Interviewer: What is the target, and where does the binder sit?

Designer: It is a Slam-dependent surface lipoprotein from Pasteurellaceae, possibly just one domain of it. The site is mostly beta strands with adjoining loops. A 63-residue minibinder pairs its fourth strand with a target strand and rests its helix on the neighbouring side chains.

Interviewer: Here is the target sequence: MAKKPADTWQDDERLHTCCGKYTDVRFGLKESSGPSEKDYFFYNGNPTPNMPTSGTAHYTGHSFIDFDDEVYPEVQTKLNVKKWEDDYIKGTATFDVDFASKKLSGTLHEARIEPISVRATINGNSFNGSATSKDFNTTAELEGKFYGENAKELGGLFFDNKNSWGGTFGASK

And the starting binder: MKKTIEKIIIDEEGEYTYKVKIETEDEVTTVSAKREDGMELFIKVYKSDLDELLDVIFKIIKL

Predicted structure:
């Protein structure tokens, strides 16, 4: 590899990716240029081959939160951005995982919005659950996967069934 | 109604082969792609356009 990627979000032609901090996961979104104007959320990488079966871990990382400002104009107002500025919500993420009980919980945080609480159940090296926040009226479906040896990283996405709000995340322990 | 498409995609340089599954249900499209070396990609989108989706897949696999 000739060059290390940046240690935070990179934005290129409506593609938002994160990032060089993580050795085994990439995640982000591609903004649609089509008529739906809905974003393509993604996560990819090298899945954990052998999951821990006991113990706990704390993960910290990045999040990107997105919403339809016609559905949530009050949230758009809270961002306090000028018309010519990007309204991207690039925040942090924390997760606590119990590998014996197969439970994941966490928070996605950005200063201008109410925190997003996440909960999931682990099945194999994947997890499925939900995300909620006081700022949004629906529960979003959440999914993701562990990456790298010993589940050192994780990544995933969430959105409600009409993609009125959602996002992507990734983290390491 | 669930619609499923499975395809094999070769990257632009012909270096990697991906087994790609595209499923649409209730206007939500999911893509799962597995590269021959075990790398996996997942995409989820509401109300996708197939041509745009293919363009997005090719952009993301270059990451």
């Amino acid at each position: 590899m000739a060059k290390k990627p940046a240690d935070t979000w990179q934005d290129d032609e409506r593609l938002h990716t994160c990032c060089g901090k993580y050795t085994d996961v990439r995640f982000g979104l591609k903004e649609s240029s089509g008529p739906s104007e809905k974003d393509y959320f993604f996560y990819n990488g090298n899945p954990t081959p052998n999951m821990p079966t006991s113990g706990t871990a704390h993960y910290t990382g990045h999040s990107f939160i997105d919403f339809d400002d016609e559905v949530y104009p009050e949230v758009q107002t809270k961002l306090n951005v000028k018309k010519w500025e990007d309204d991207y919500i690039k925040g942090t993420a924390t997760f606590d995982v119990d590998f014996a009980s197969k439970k994941l919980s966490g928070t996605l945080h950005e200063a201008r919005i109410e925190p997003i609480s996440v909960r999931a159940t682990i099945n194999g090296n994947s997890f499925n659950g939900s995300a909620t926040s006081k700022d949004f009226n629906t529960t979003a479906e959440l999914e993701g996967k562990f990456y790298g040896e010993n589940a050192k990283e994780l990544g995933g996405l969430f959105f409600d069934n009409k993609n009125s709000w959602g996002g992507t995340f990734g983290a390491s322990k | 109604m669930k619609k499923t498409i499975e395809k094999i995609i070769i990257d632009e340089e012909g270096e990697y082969t991906y087994k790609v599954k595209i499923e649409t249900e209730d206007e939500v499209t999911t893509v799962s792609a597995k590269r021959e070396d075990g790398m996996e990609l997942f995409i989820k989108v509401y109300k996708s356009d197939l041509d745009e989706l293919l363009d997005v897949i090719f952009k993301i696999i270059k990451l």

What kind of evidence are we discussing?

Designer: Every structure and binding outcome here is a computed prediction, with nothing measured experimentally.

Interviewer: What happens to affinity when K47M/V56A/K59L goes into the binder?

Designer: Predicted affinity falls, so the starting design remains the current lead. Binder loop position 47 loses its backbone hydrogen bond to target S36. On the helix, A56 still meets target K30 and Y40, and L59 still meets K30. The lost bond or alanine's smaller surface could be responsible, but the changes come together.

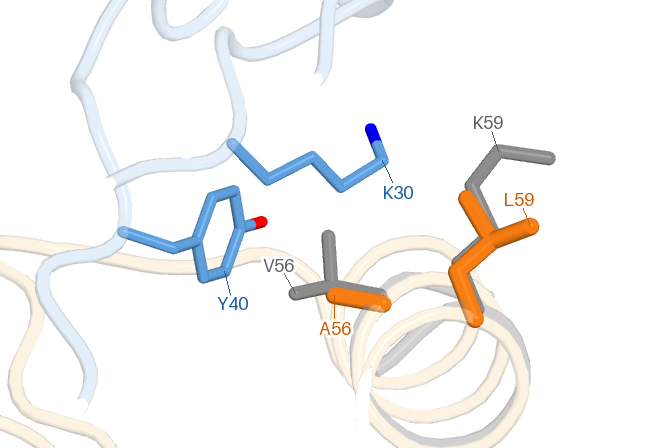
V56A and K59L beside target K30 and Y40, with old side chains gray, new ones orange and target residues blue. Here and below, any dashes link polar atoms that lie close in one sampled model; the text follows the consensus of the predictions, so the two can differ.

Interviewer: After E40V/L41G, does the binder hold on more or less avidly?

Designer: Far less avidly, the prediction suggests, and no reliable bound arrangement emerges. In the lead's pairing strand, E40 forms a salt bridge with target K145, and L41 lies against target N44. Valine removes the charge, while glycine removes a side chain and probably loosens the strand.

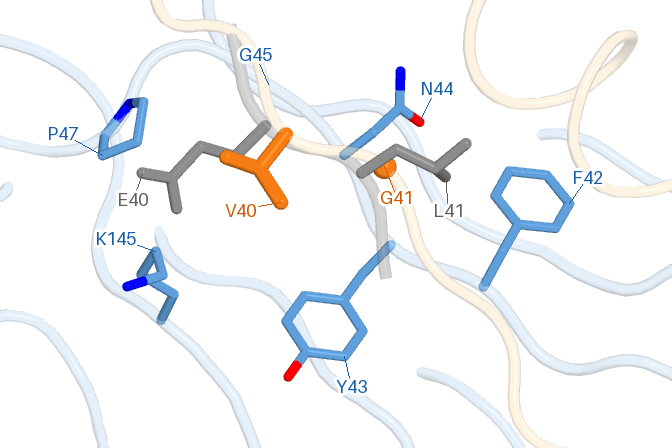
E40V/L41G laid onto the earlier design's pose, near target N44, G45, P47 and K145.

Interviewer: Suppose I'm considering ordering F42H. Is it better or worse than the current lead?

Designer: Better; predicted binding improves, and it becomes the lead. Like phenylalanine, histidine at this strand position makes a backbone hydrogen bond with target Y43 and rests against target Y43 and K145. The unchanged contacts don't explain the gain.

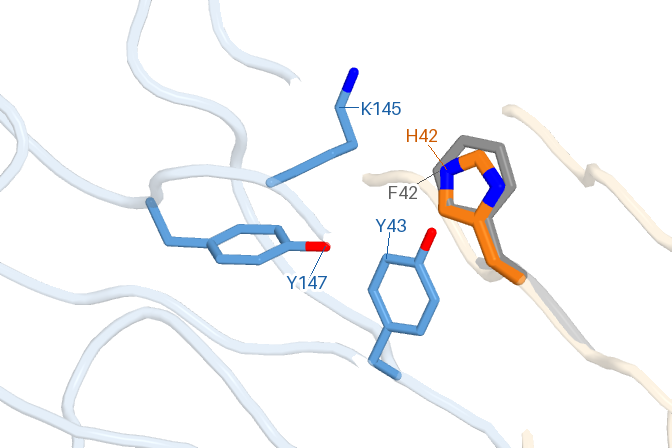
F42H with target Y43, K145 and Y147.

Interviewer: Does binding come through L53F intact?

Designer: No, it is predicted to weaken sharply. L53 on the binder's helix nestles against target Y40, whereas the phenylalanine variant cannot be placed with confidence. I infer that a rigid aromatic ring fits poorly there. Leucine stays.

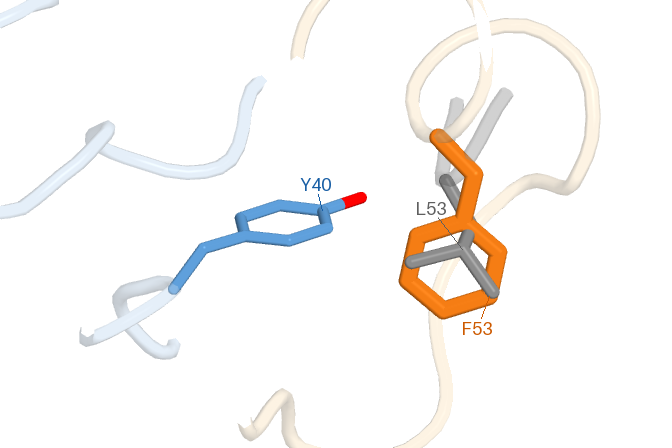
L53F beside target Y40.

Interviewer: Does the binder do better with M39K/I60L?

Designer: Yes, modelled binding improves, and both changes carry forward. On the strand, M39 touches target N44 and G45, while K39 keeps only G45. On the helix, L60 retains target F42 and adds K30. Binder L63 also reaches target R26, though binder Y46 loses target K38 and binder E52 loses hydrogen bonds to target S33 and G34. The helix may sit better, but neither change can take sole credit.

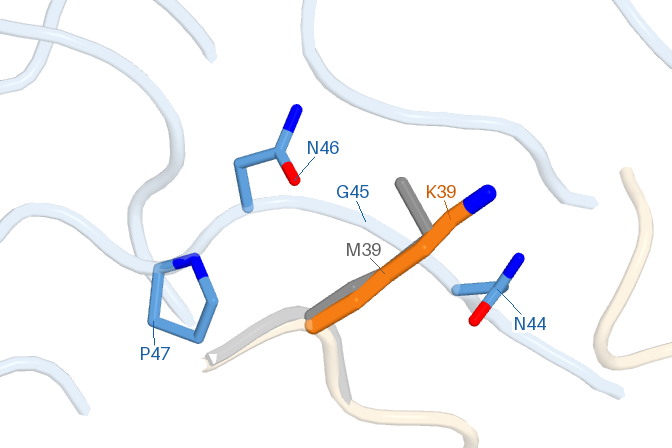
M39K near target N44, G45, N46 and P47.

Interviewer: Is V45I/E52T neutral as far as binding goes?

Designer: No, it is computed to be very detrimental, so the lead stands. On the strand, I45 adds target K38 to its Y40 contact. On the helix, T52 keeps the hydrogen bond to target Y40 but loses glutamate's bond to S32 and its packing against both. Binder K59 also leaves target K30. Threonine may be too short, or isoleucine too bulky.

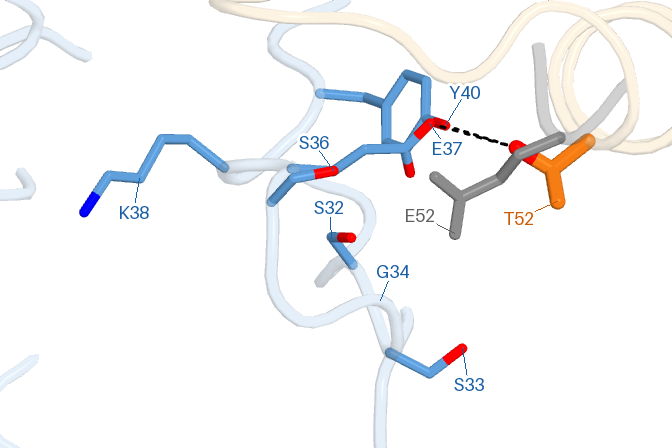
E52T with target S32, K38, Y40 and nearby residues.

Interviewer: What does K59E do to affinity?

Designer: Predicted affinity holds steady, and the change is not adopted. This helix position already touches target K30, and glutamate adds a salt bridge to it. Exposed charge pairs often yield little because water competes for both partners, which may apply here.

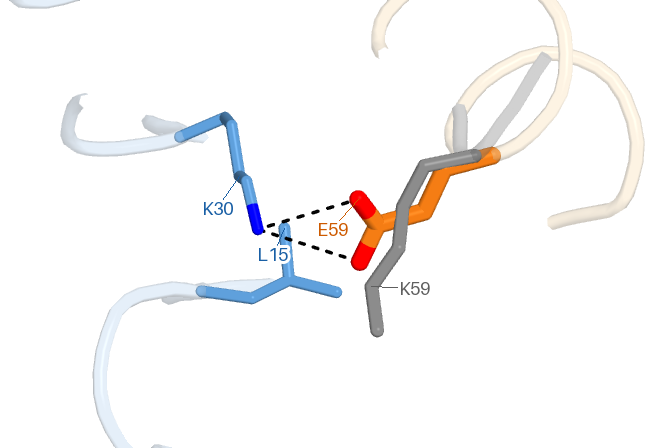
K59E near target L15 and K30.

Interviewer: With L60Y, is binding more or less avid?

Designer: Much less avid, by the prediction, so leucine stays. Binder L60 contacts both K30 and F42 of the target, while tyrosine keeps only K30. Binder L63 also loses target F42, and binder K59 loses target K30. Despite gains elsewhere, the larger ring seems to unseat this end of the helix.

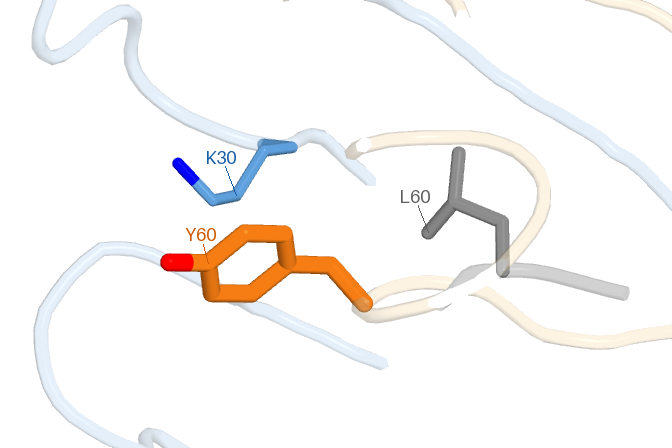
L60Y beside target K30, with the old binder laid onto the new pose.

Interviewer: If I ordered K47G/L53I/K59E, should I expect better or worse binding?

Designer: Better; binding is expected to improve, and this becomes the current lead. G47 gives up the loop's backbone hydrogen bond to target K38, but binder Y46 gains one to that residue. I53 keeps the contact with target Y40, and E59 bridges to target K30. Since K59E alone is neutral, the benefit probably involves the other changes or their combination.

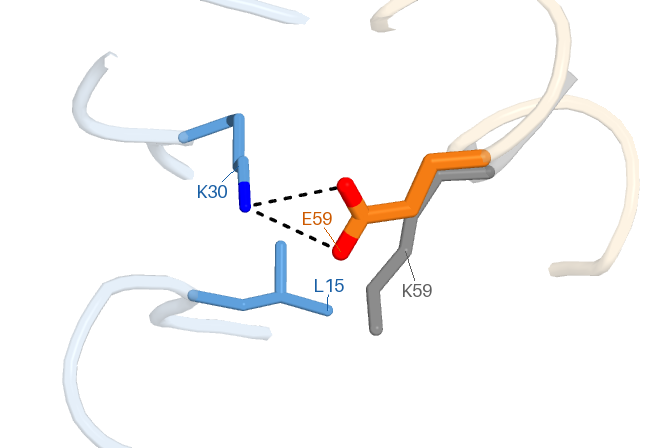
K59E with target L15 and K30.

Interviewer: Is binding preserved with E40Y/I43Y/I53L?

Designer: No, modelled binding weakens greatly, and the lead stands. Binder Y40 keeps its backbone bond to target G45 but cannot form the salt bridge with target K145. Binder Y43 touches target F42 as well as Y40, while L53 only grazes that tyrosine. Backbone hydrogen bonds from binder L41 and Y46 disappear, suggesting that the added bulk disturbs the strand.

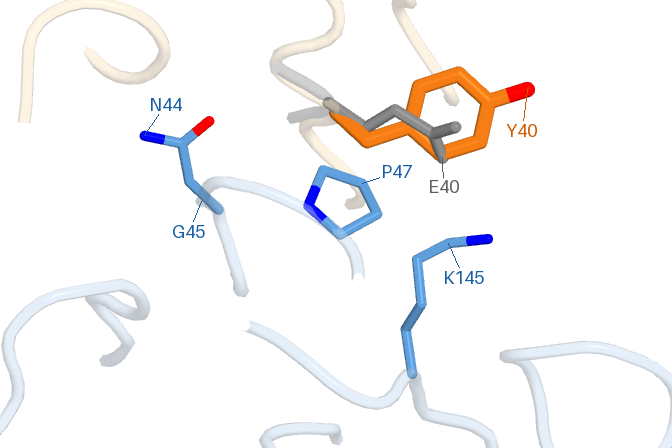
E40Y among target N44, G45, P47 and K145.

Interviewer: Does I43Y/V45A make it bind better?

Designer: No, it is predicted to bind far worse and is set aside. Both strand positions still touch target Y40, and the new tyrosine reaches target F42. But binder L41 and Y46 again lose their backbone bonds, and I53 parts from target Y40. That repetition casts suspicion on I43Y without isolating it.

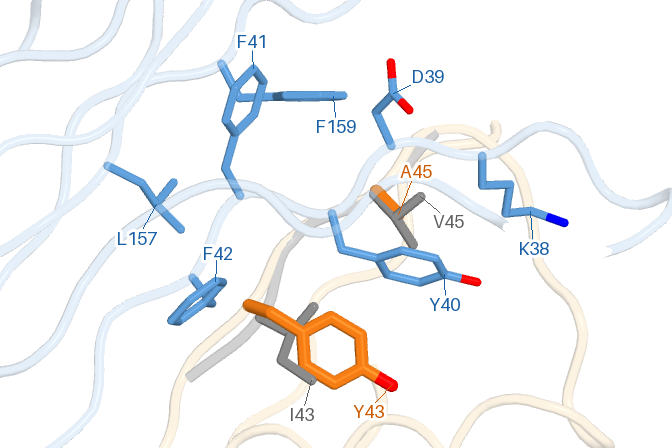
I43Y/V45A near target K38, Y40, F41 and F42.

Interviewer: Would you call K39I/L41H/I53M neutral?

Designer: No, it is strongly detrimental in the prediction, and nothing carries forward. Binder I39 only skims target G45, and H41 stays against target N44 but loses the backbone bond. M53 reaches target K38 as well as Y40, while binder E52 abandons that tyrosine for a salt bridge with K38. Both strand and helix appear disturbed.

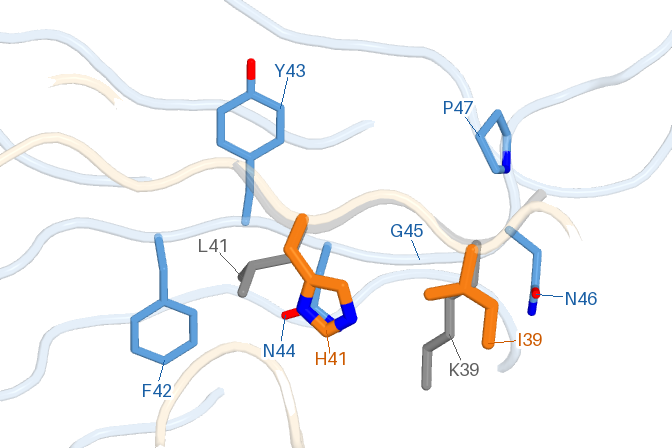
L41H and K39I along target F42 through P47.

Interviewer: How does affinity respond to K39A/I53P/E59R?

Designer: Computed affinity falls steeply, leaving the lead in place. A39 scarcely reaches target G45, P53 has no stable target contact, and R59 trades the salt bridge to target K30 for a brush with L15. Proline lacks the backbone hydrogen that helices use, so it may distort this one. Consistent with that, binder E52 loses its bond to target Y40, and V56 leaves target K30.

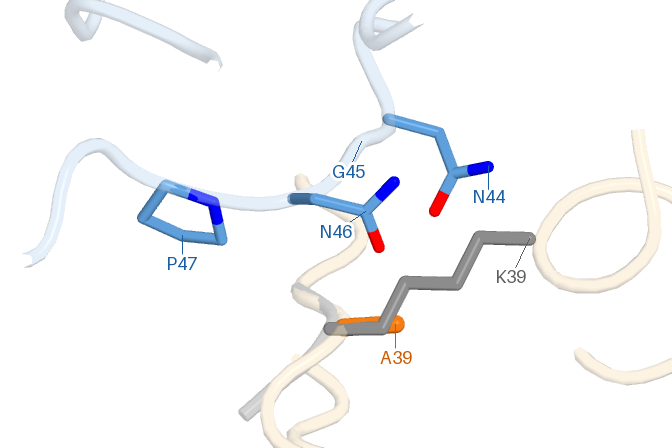
K39A beside target N44, G45, N46 and P47.

Interviewer: After L41P/I43F, does it bind more or less avidly?

Designer: Far less avidly, as modelled, with no trustworthy placement, so both changes are dropped. The lead's L41 makes a backbone bond to target N44, and its I43 leans on target Y40. Proline generally suits strands poorly, and phenylalanine may crowd that tyrosine.

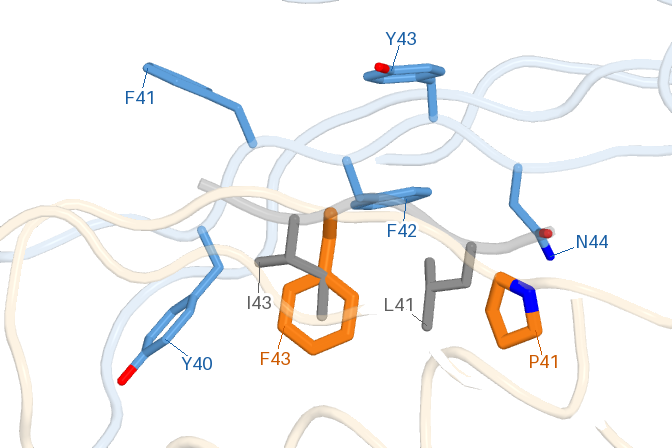
I43F and L41P along target Y40 through N44.

Interviewer: Would H42F be a better or worse variant to order than the current lead?

Designer: Neither; predicted binding is about the same, and histidine stays. Phenylalanine keeps the backbone bond to target Y43 and the contacts with Y43 and K145, though binder L41 loses its bond to target N44. Histidine's earlier advantage apparently depends on the surrounding sequence.

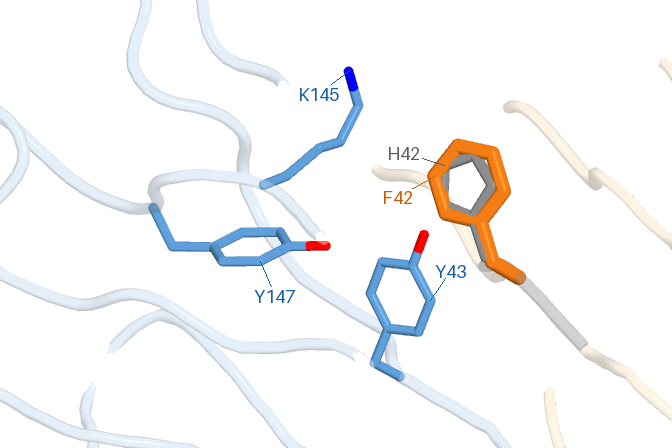
H42F with target Y43, K145 and Y147.

Interviewer: Does binding stay intact with E40V/L41A?

Designer: No, it is predicted to weaken severely, and the lead stands. V40 keeps the backbone bond to target G45 but loses both packing and the salt bridge with target K145. A41 hardly reaches target N44. Backbone pairing alone seems insufficient, although I cannot separate the two changes.

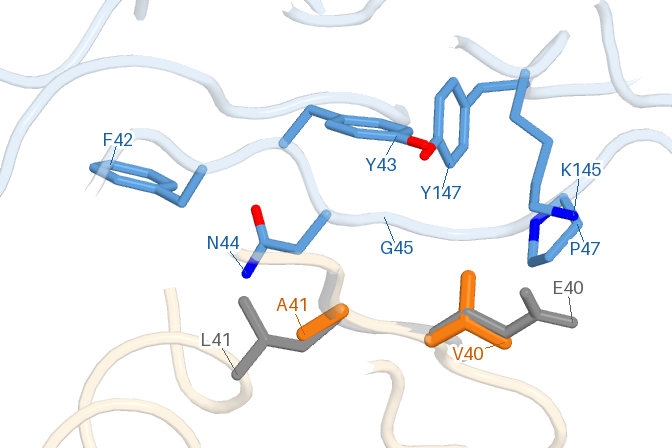
E40V/L41A near target Y43, N44, G45, P47 and K145.

Interviewer: Is binding any better with I53V?

Designer: No, it is computed to be about the same, so isoleucine stays. Valine is one carbon smaller and still reaches target Y40 from the helix, which suggests that carbon is dispensable.

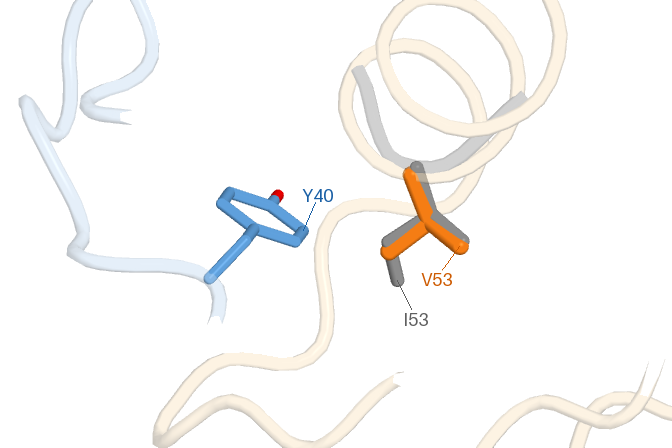
I53V beside target Y40.

Interviewer: Is I53L a neutral change?

Designer: Yes, neutral for predicted binding, and the lead is unchanged. Leucine also rests on target Y40, with some contacts gained and others lost elsewhere. That points to the tyrosines as the likely trouble in E40Y/I43Y/I53L, and makes L53I an unlikely sole source of the earlier gain.

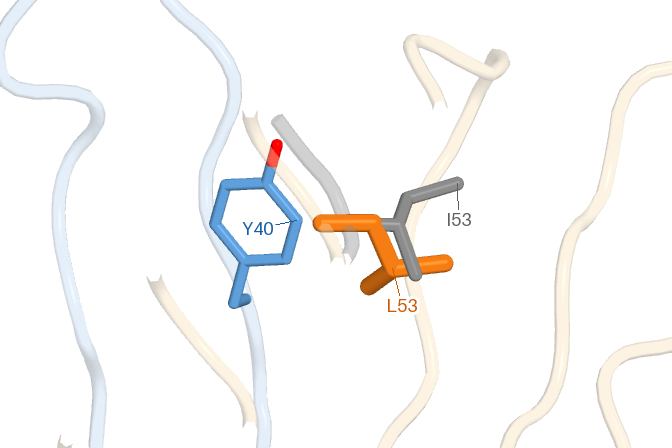
I53L beside target Y40.

Interviewer: What happens to affinity with Y46F?

Designer: Predicted affinity holds steady, and tyrosine is retained. Either residue at this end of the strand makes a backbone bond to target K38 and touches target N163, so the hydroxyl appears to contribute little.

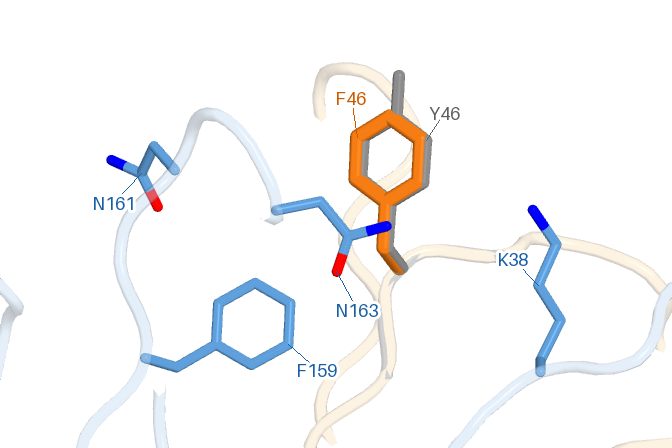
Y46F among target K38, F159, N161 and N163.

Interviewer: Which design comes out best overall?

Designer: The one carrying M39K/F42H/K47G/L53I/K59E/I60L. It is predicted to bind far better than the start, with a confidently modelled interface. Its sequence is: MKKTIEKIIIDEEGEYTYKVKIETEDEVTTVSAKREDGKELHIKVYGSDLDEILDVIFELIKL

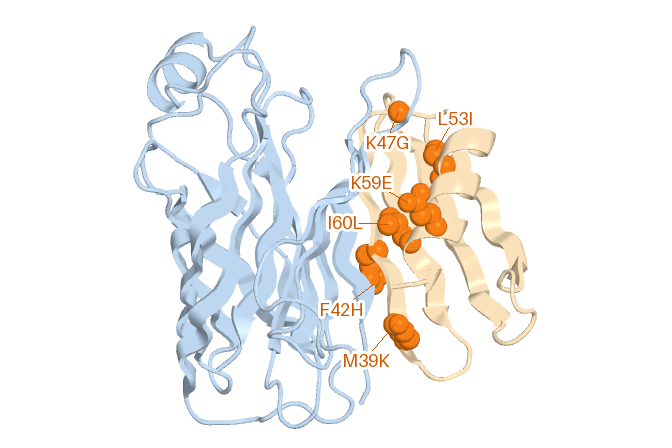
The whole final complex, with the target pale blue, the binder pale orange and side chains that differ from the start as orange spheres.

Interviewer: So what does this target want from a binder?

Designer: The predictions favor a strand whose positions 40, 42 and 44 pair with the backbone of target G45, Y43 and F41. Along it, they favor glutamate at 40 facing target K145, leucine at 41 against target N44, and isoleucine at 43 and valine at 45 against target Y40, though that evidence comes from combined changes. Binder position 42 accepts histidine or phenylalanine, and 46 accepts tyrosine or phenylalanine. Binder K44 bridges to target E141 and lies on L157 and F159, but no variant tests it.

On the helix, the favored pattern is glutamate at 52 bonding to target Y40, with valine, isoleucine or leucine at 53 against the same ring. Binder V56 spans target K30 and Y40, while binder L60 and the following loop's L63 cover target F42. Glutamate at 59 complements target K30 but brings no predicted gain alone.

The clearest things to avoid are phenylalanine at binder 53 and tyrosine at 60, each very costly by itself. With less certainty, the predictions also disfavor aromatics at 43, losing the glutamate at 40 or 52, shrinking 41, and proline in the strand or helix. Overall, they favor an undisturbed paired strand and medium-sized aliphatic side chains against the target's Y40 and F42 rings.